# Substitutions in a minibinder against TssL

A phenylalanine sits among alanines and polar side chains on a helical face of TssL (long form), a type VI secretion system protein from Rhizobium ruizarguesonis. That face was the site for a 65-residue minibinder.

Target sequence: PPPPQQVKTPSRPDNLLAFLQPEVEKKLVTLSDSNGRLLVRISNSGLFATGSAEVSQKFHDLLQRIGGALAAENFRAVVVGYTDNVPIRTVQFPSNWHLSEARAKAVGEILSSFTGPGAILTEGRADTDPITANDTPEGREMNRRTEILVLTDPSERLNDAGLTTPRQAEMPDEPTVPAAGGGSR

Starting binder: MERRLSARIGGNEYIFVFRLSEDGKDVELLYVEFAGKKLTKKNSKFDRLKPIFEFLIAQMLAESQ

Backbone model:
Amino acid sequence: PPPPQQVKTPSRPDNLLAFLQPEVEKKLVTLSDSNGRLLVRISNSGLFATGSAEVSQKFHDLLQRIGGALAAENFRAVVVGYTDNVPIRTVQFPSNWHLSEARAKAVGEILSSFTGPGAILTEGRADTDPITANDTPEGREMNRRTEILVLTDPSERLNDAGLTTPRQAEMPDEPTVPAAGGGSR
Amino acid sequence: MERRLSARIGGNEYIFVFRLSEDGKDVELLYVEFAGKKLTKKNSKFDRLKPIFEFLIAQMLAESQ
Repeated sequence: PPPPQQVKTPSRPDNLLAFLQPEVEKKLVTLSDSNGRLLVRISNSGLFATGSAEVSQKFHDLLQRIGGALAAENFRAVVVGYTDNVPIRTVQFPSNWHLSEARAKAVGEILSSFTGPGAILTEGRADTDPITANDTPEGREMNRRTEILVLTDPSERLNDAGLTTPRQAEMPDEPTVPAAGGGSR
Repeated sequence: MERRLSARIGGNEYIFVFRLSEDGKDVELLYVEFAGKKLTKKNSKFDRLKPIFEFLIAQMLAESQ
């Protein structure tokens, strides 16, 4: 039998944009498209409980849809976690850097379960690069977000994605003084 | 009315075996063939392959416009 007829699609980013329109209409994500990159922005307030890096069940379907589309198109992505400027310190997350990194990793693990290894990078950036001022509750809510930067140009490498330069001096990836429960007896 | 759709994902070939409802509004993924095995709803890999299928079938159905 003849092979399936191929649809002449004008652009592969258009397929992903169209696919996610239901979520845009439900206000679950915002999308922007620029120069071979698609930015998917998700507010953290629905995606995670306060102080948690566990992805809420409500957003598992969205992330699975994104992950499936990335895999089907062979796209790669960078997941970046952001907080507002209010410091957090818990037993599990001694700083906003730890929290944002854990959140990015949780989302990235879901996506990479569909794309396989090597297609997804994750990064926590704490309260750097706010999208609006942190001096109102509304601004802080906008800044509490997770961004998925989808690289739709196959020639672009993940390390050339054009993300803001990481603030390495403020990103404590190494173990620090234990926050709690770290006492040896 | 089983239909088949193949895709190469991560260097591996998968065949999605599915059914369309009579009105064409509902798509049901029945199983996936991979490495000579049928992966049904009871296999954990089925859940991970279903979102890929849903994207591919959405593109195929959209082209009928």

All structures and binding effects described here were inferred by computation, not observed.

The binder began with its helix against the site. Its Pro51 touched target Gln64 and Phe114, Ile52 and Leu56 lay against target Ala72, Phe55 and Ala58 met target Phe19, and Gln59 hydrogen-bonded to target Asn15. Each round altered the incumbent, the best design up to that point.

## Round 1: Phe55 to Tyr

Replacing binder Phe55 with Tyr was expected to enhance affinity, and the variant became the incumbent. The ring stayed against target Phe19, Ala69 and Ala72 and gained a hydrogen bond to Glu73, a natural partner for a hydroxyl. Binder Arg8 and Ile9 also engaged target Asn74 and Ala71, while Gln59 lost its bond to Asn15.

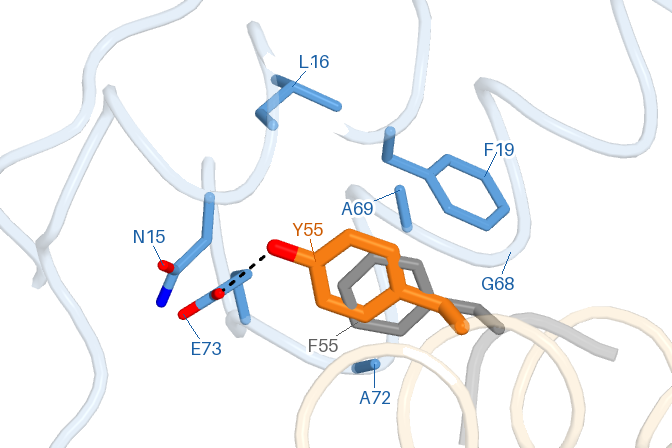
Phe55 to Tyr near target Phe19, Ala72 and Glu73, with the old side chain gray, the new one orange and target residues blue. Here and below, any dashes link polar atoms that lie close in one sampled model; the text follows the consensus of the predictions, so the two can differ.

## Round 2: Tyr55 to Trp

With Trp in place of Tyr55, the design was predicted to bind worse, so Tyr stayed. The indole still hydrogen-bonded to target Glu73 and added Asn15 and Leu16, but binder Arg8, Ile9 and Gln59 lost contacts. The larger ring may have disturbed the fit around it.

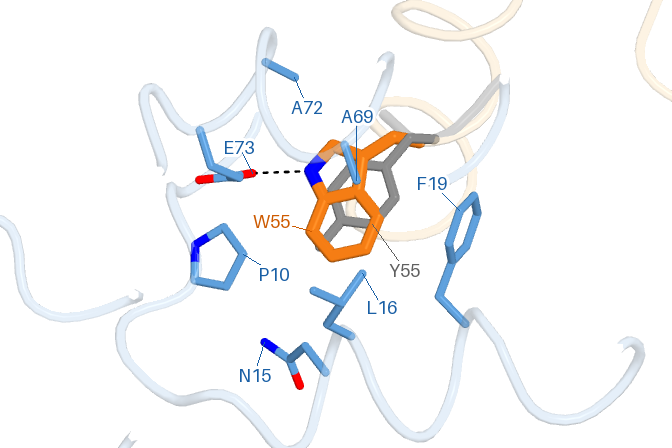
Tyr55 to Trp beside target Leu16, Phe19 and Glu73.

## Round 3: Ala7 to Met

Ala7 to Met, in the binder's first strand, ranked lower and was dropped. Alanine had made no lasting contact, and methionine only grazed target Ala72. Binder Arg3, Arg8 and Ile9 lost contacts, suggesting that the bulk unsettled the strand.

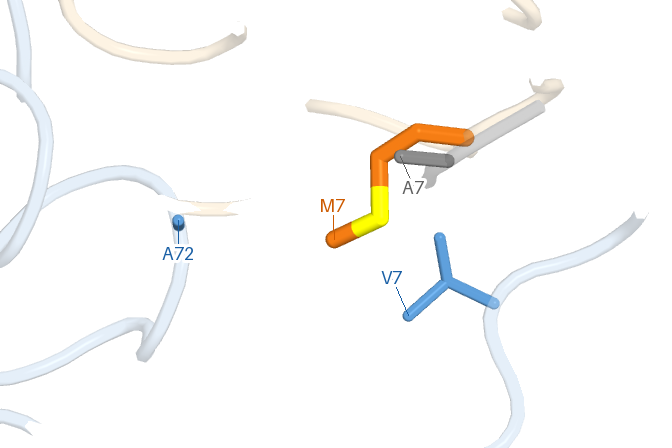
Ala7 to Met near target Val7 and Ala72.

## Round 4: Lys37 to Arg, Glu54 to Asp, Ala58 to Phe

Lys37 to Arg, Glu54 to Asp and Ala58 to Phe together had a positive predicted effect, and all were carried forward. Position 37, on a strand, stayed clear of the target, and either acid at 54 merely brushed target Phe19. Phe58 kept alanine's contact with Phe19 and added Ala18. Elsewhere, binder Gln59 gained a hydrogen bond to target Glu73, and Glu63 loosened from Lys8. Aromatic packing was a plausible contributor, but this round could not separate the substitutions.

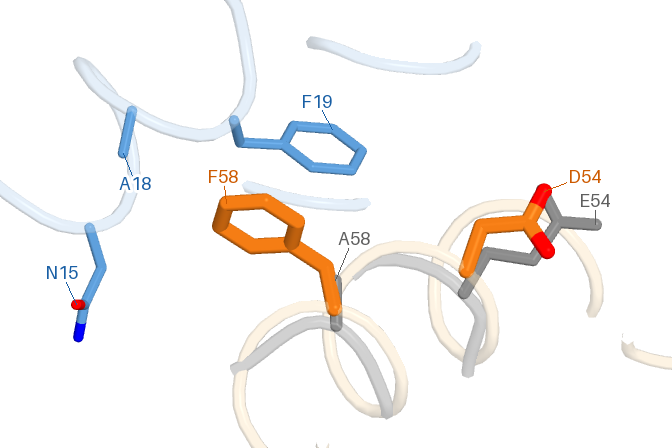
Ala58 to Phe and Glu54 to Asp beside target Ala18 and Phe19.

## Round 5: Arg48 to Lys

Exchanging Arg48 for Lys in the binder's helix left the ranking about level, and the incumbent stood. Arginine had skimmed target Ser113 and Phe114; lysine settled against both and hydrogen-bonded to Ser113. Those closer contacts brought no evident advantage.

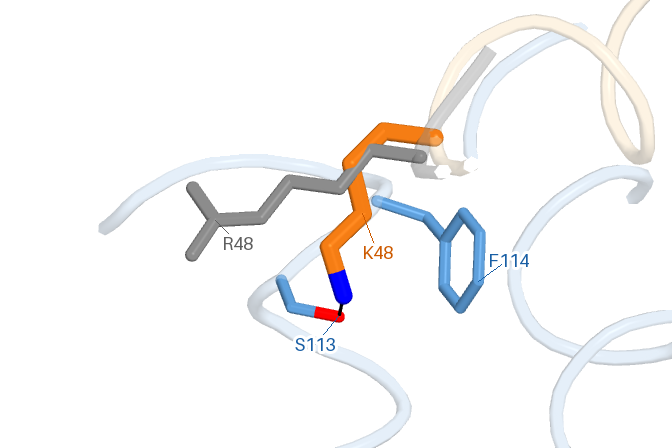
Arg48 to Lys near target Ser113 and Phe114.

## Round 6: Arg4 to Leu, Ser6 to Gly, Gln59 to Lys

Combining Arg4 to Leu, Ser6 to Gly and Gln59 to Lys made little predicted difference, and none was kept. Lys59 stayed against target Asn15 and turned the hydrogen bond with Glu73 into a salt bridge. On the strand, Leu4 gave up faint contacts with target Pro2 and Pro4, while position 6 remained unengaged. The individual effects could have been small or could have cancelled.

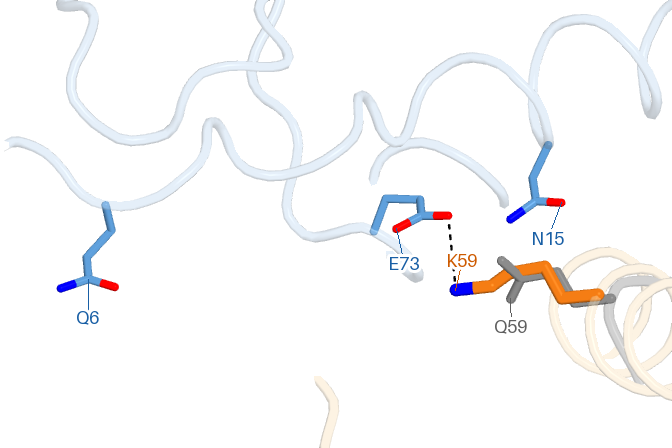
Gln59 to Lys near target Asn15 and Glu73.

## Round 7: Gln59 to Ile

Gln59 to Ile was expected to reduce affinity sharply and was discarded. The binder moved on the target, and Ile59 met Ser11 instead of Asn15 and Glu73. A branched hydrocarbon cannot hydrogen-bond to a carboxylate, which probably made it a poor match here.

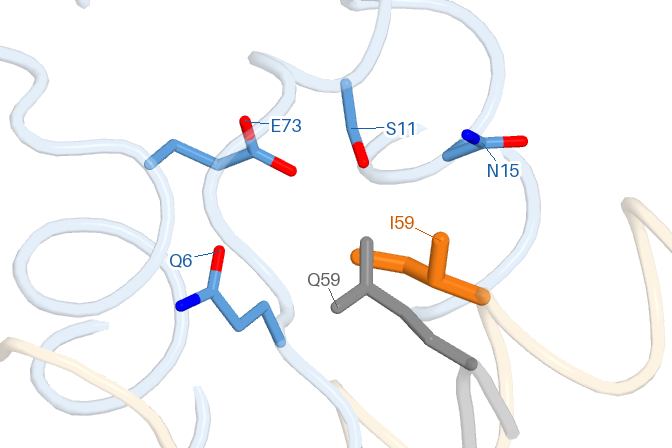
Gln59 to Ile with target Ser11, Asn15 and Glu73.

## Round 8: Pro51 to Phe

The variant with Pro51 changed to Phe ranked higher and took over as incumbent. Phenylalanine retained the contacts with target Gln64 and Phe114 and reached Arg65. Its ring probably covered more of Phe114 and the aliphatic stems of the polar residues; removing proline may also have suited the helix.

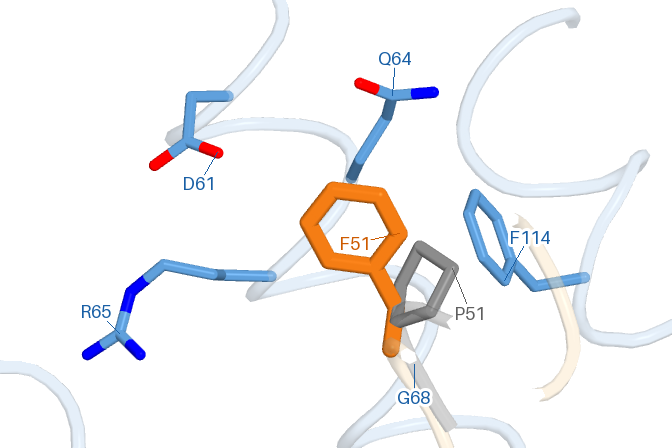
Pro51 to Phe beside target Gln64, Arg65 and Phe114.

## Round 9: Glu63 to Asp

Shortening Glu63 to Asp had an essentially neutral predicted effect, so Glu remained. Near the end of the binder's helix, a glancing contact with target Lys8 gave way to an equally faint one with Asn15.

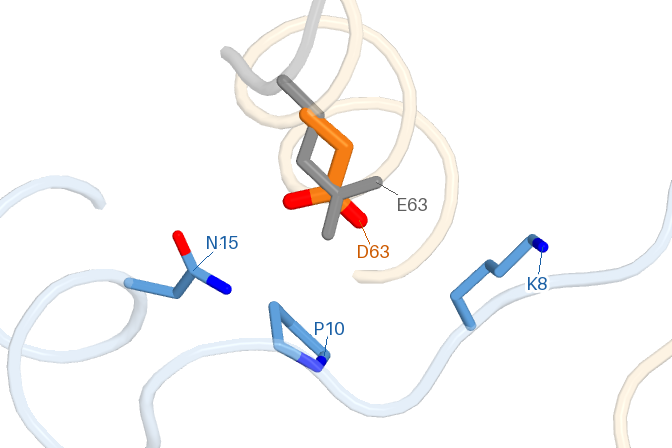
Glu63 to Asp near target Lys8 and Asn15.

## Round 10: Leu56 to Asn

Leu56 to Asn was predicted to bind far worse and was set aside. Leucine had rested against target Ala72, whereas the variant could not be placed reliably. An amide is probably a poor partner for that methyl group, and asparagine also tends to weaken helices.

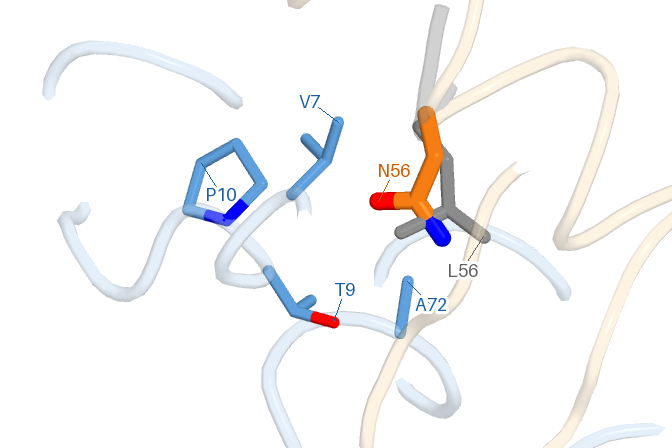
Leu56 to Asn with target Val7 and Ala72.

## Round 11: Ile52 to Asp

Putting Asp in place of Ile52 had a strongly negative predicted effect, leaving the incumbent unchanged. Isoleucine had covered target Gly68, Ala71 and Ala72; with aspartate, no dependable binding geometry emerged. Burying a charge against that nonpolar patch would likely be costly.

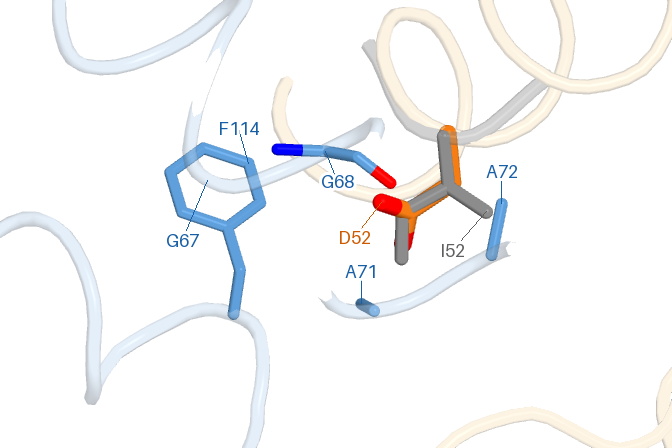
Ile52 to Asp, laid onto the earlier design's pose, near target Gly68, Ala71 and Ala72.

## Round 12: Glu63 to Arg

Reversing the charge with Glu63 to Arg scarcely moved the ranking, and Glu was retained. Arginine just brushed target Thr9, much as glutamate had Lys8. Along with the aspartate result, this suggested a tolerant position at the rim.

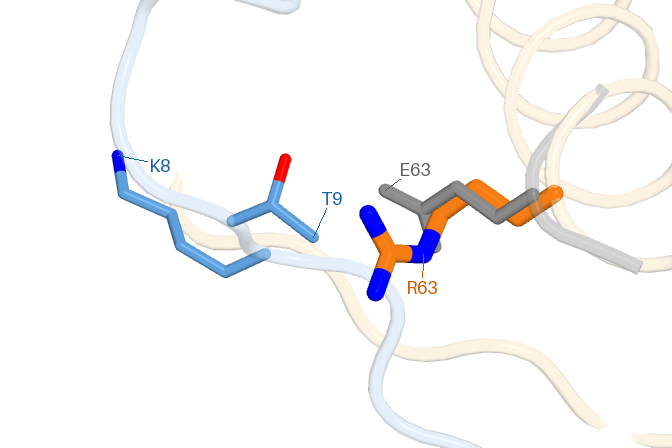
Glu63 to Arg near target Lys8 and Thr9.

## Round 13: Arg4 to Thr, Ser6 to Ile, Gln59 to Trp

A design carrying Arg4 to Thr, Ser6 to Ile and Gln59 to Trp ranked much lower and was abandoned. In this incumbent, binder Arg4 and Ser6 lay along the target's proline-rich N-terminus, with backbone hydrogen bonds to Gln5, while Gln59 bonded to Glu73. The variant had no trustworthy placement. A bulky indole may have fitted poorly at 59, but the strand substitutions could equally have been responsible.

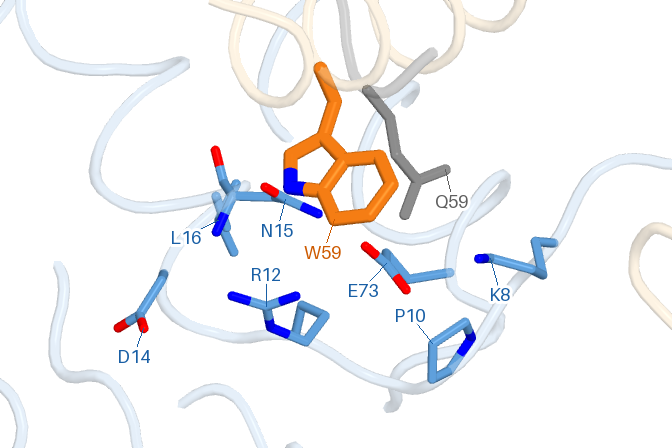
Gln59 to Trp, overlaid on the earlier design's pose, near target Asn15 and Glu73.

## Round 14: Ile9 to Leu

Predicted affinity was about unchanged by Ile9 to Leu, which was not adopted. Isoleucine had sat against target Ala71, whereas leucine only skimmed Ala71 and Ala72. The backbone hydrogen bonds from binder Arg8 and Gly10 to target Asn74 also disappeared, so these seemed dispensable here.

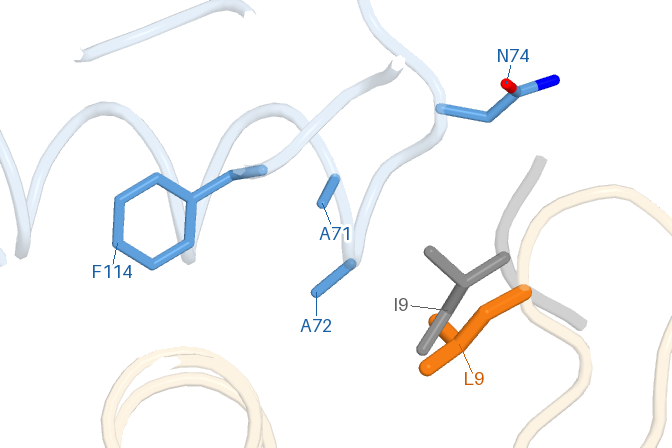
Ile9 to Leu beside target Ala71, Ala72 and Asn74.

## Round 15: Ile15 to Leu, Tyr55 to Ile, Leu56 to Gln

Together, Ile15 to Leu, Tyr55 to Ile and Leu56 to Gln were expected to reduce affinity greatly, and the incumbent held. Binder Ile15, on the second strand, had hardly reached target Pro4. Tyr55, however, had spanned the site from Leu16 and Phe19 to Glu73, and Leu56 had covered Ala72. The variant's position was uncertain. Losing the ring and making 56 polar were the likelier causes, though neither was isolated.

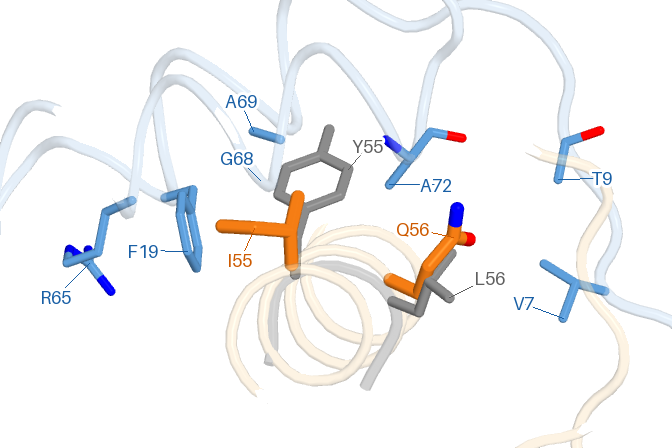
Tyr55 to Ile and Leu56 to Gln, superposed on the earlier design's pose, near target Phe19, Ala69 and Ala72.

## Round 16: Phe58 to Gly

The predicted effect of Phe58 to Gly was negative, so Phe stayed. Contact with target Ala18 and Phe19 vanished, though binder Gln59 picked up Asn15. This supported a role for the ring, with the caveat that glycine also destabilizes helices.

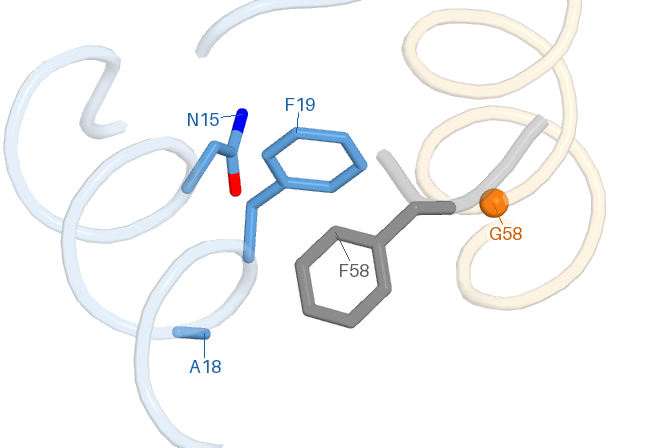
Phe58 to Gly beside target Ala18 and Phe19.

## Round 17: Arg8 to Phe, Phe51 to Pro, Leu56 to Ile

With Arg8 to Phe, Phe51 to Pro and Leu56 to Ile, the design was predicted to bind much worse and was rejected. Binder positions 8 and 10 lost their backbone bonds to target Asn74, Pro51 no longer reached Arg65, and Ile56 met Val7 instead of Ala72. New contacts from binder Ser6 and Gln59 evidently did not compensate. Proline had already ranked below phenylalanine at 51, but its share of this drop was unknown.

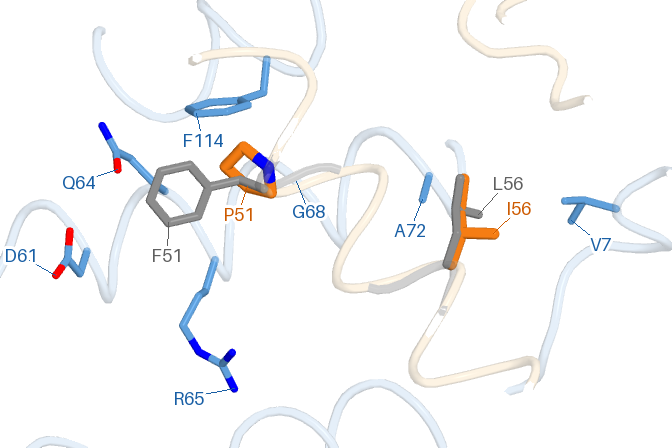
Phe51 to Pro and Leu56 to Ile with target Val7, Arg65, Ala72 and Phe114.

## Round 18: Gln59 to Arg

Gln59 to Arg was predicted to bind better and became the incumbent. Where glutamine had offered target Glu73 a hydrogen bond, arginine formed a salt bridge and lay against both Glu73 and Asn15. Charge pairing plausibly helped. Lysine had made the same bridge without a net gain, but alongside other substitutions, so arginine's superiority to it remained unproven.

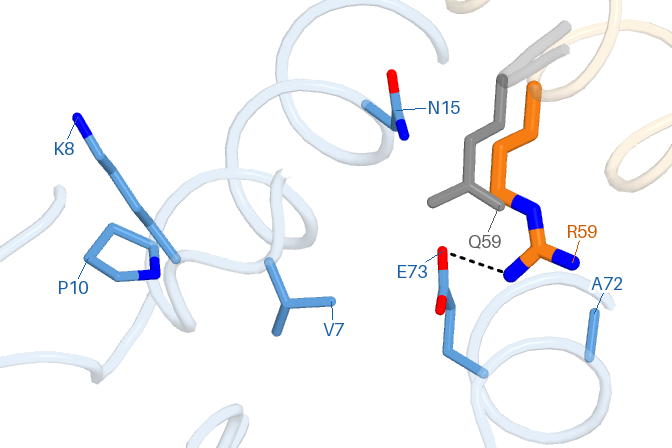
Gln59 to Arg near target Asn15 and Glu73.

## The final design

The round 18 design was the best overall, ranking far above the start with a confidently predicted interface. It carried Arg37, Phe51, Asp54, Tyr55, Phe58 and Arg59.

Final binder: MERRLSARIGGNEYIFVFRLSEDGKDVELLYVEFAGRKLTKKNSKFDRLKFIFDYLIFRMLAESQ

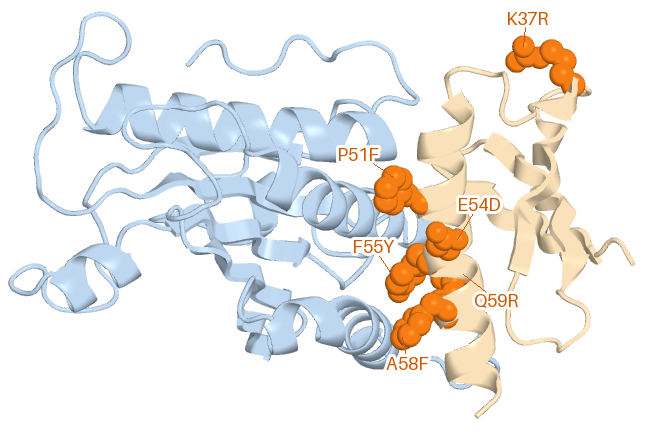
The final complex, with the target pale blue, the binder pale orange and side chains that differ from the start as orange spheres.

## What this target wants

The predictions favored an interface carried by one face of the binder's helix. At its center, Tyr55 combined a ring against target Phe19 with a hydrogen bond to Glu73. Aromatics flanked it, with Phe51 against target Gln64, Arg65 and Phe114, and Phe58 against Ala18 and Phe19. Positions 52 and 56 called for hydrophobic side chains over the small residues around target Ala72, and 59 for a long hydrogen-bond donor facing Glu73, with arginine the best supported.

Binder positions 9, 48 and 63 tolerated the substitutions tried. The predictions argued against charge at 52, a polar residue at 56, isoleucine at 59, glycine at 58, and extra bulk in the form of tryptophan at 55 or methionine at 7.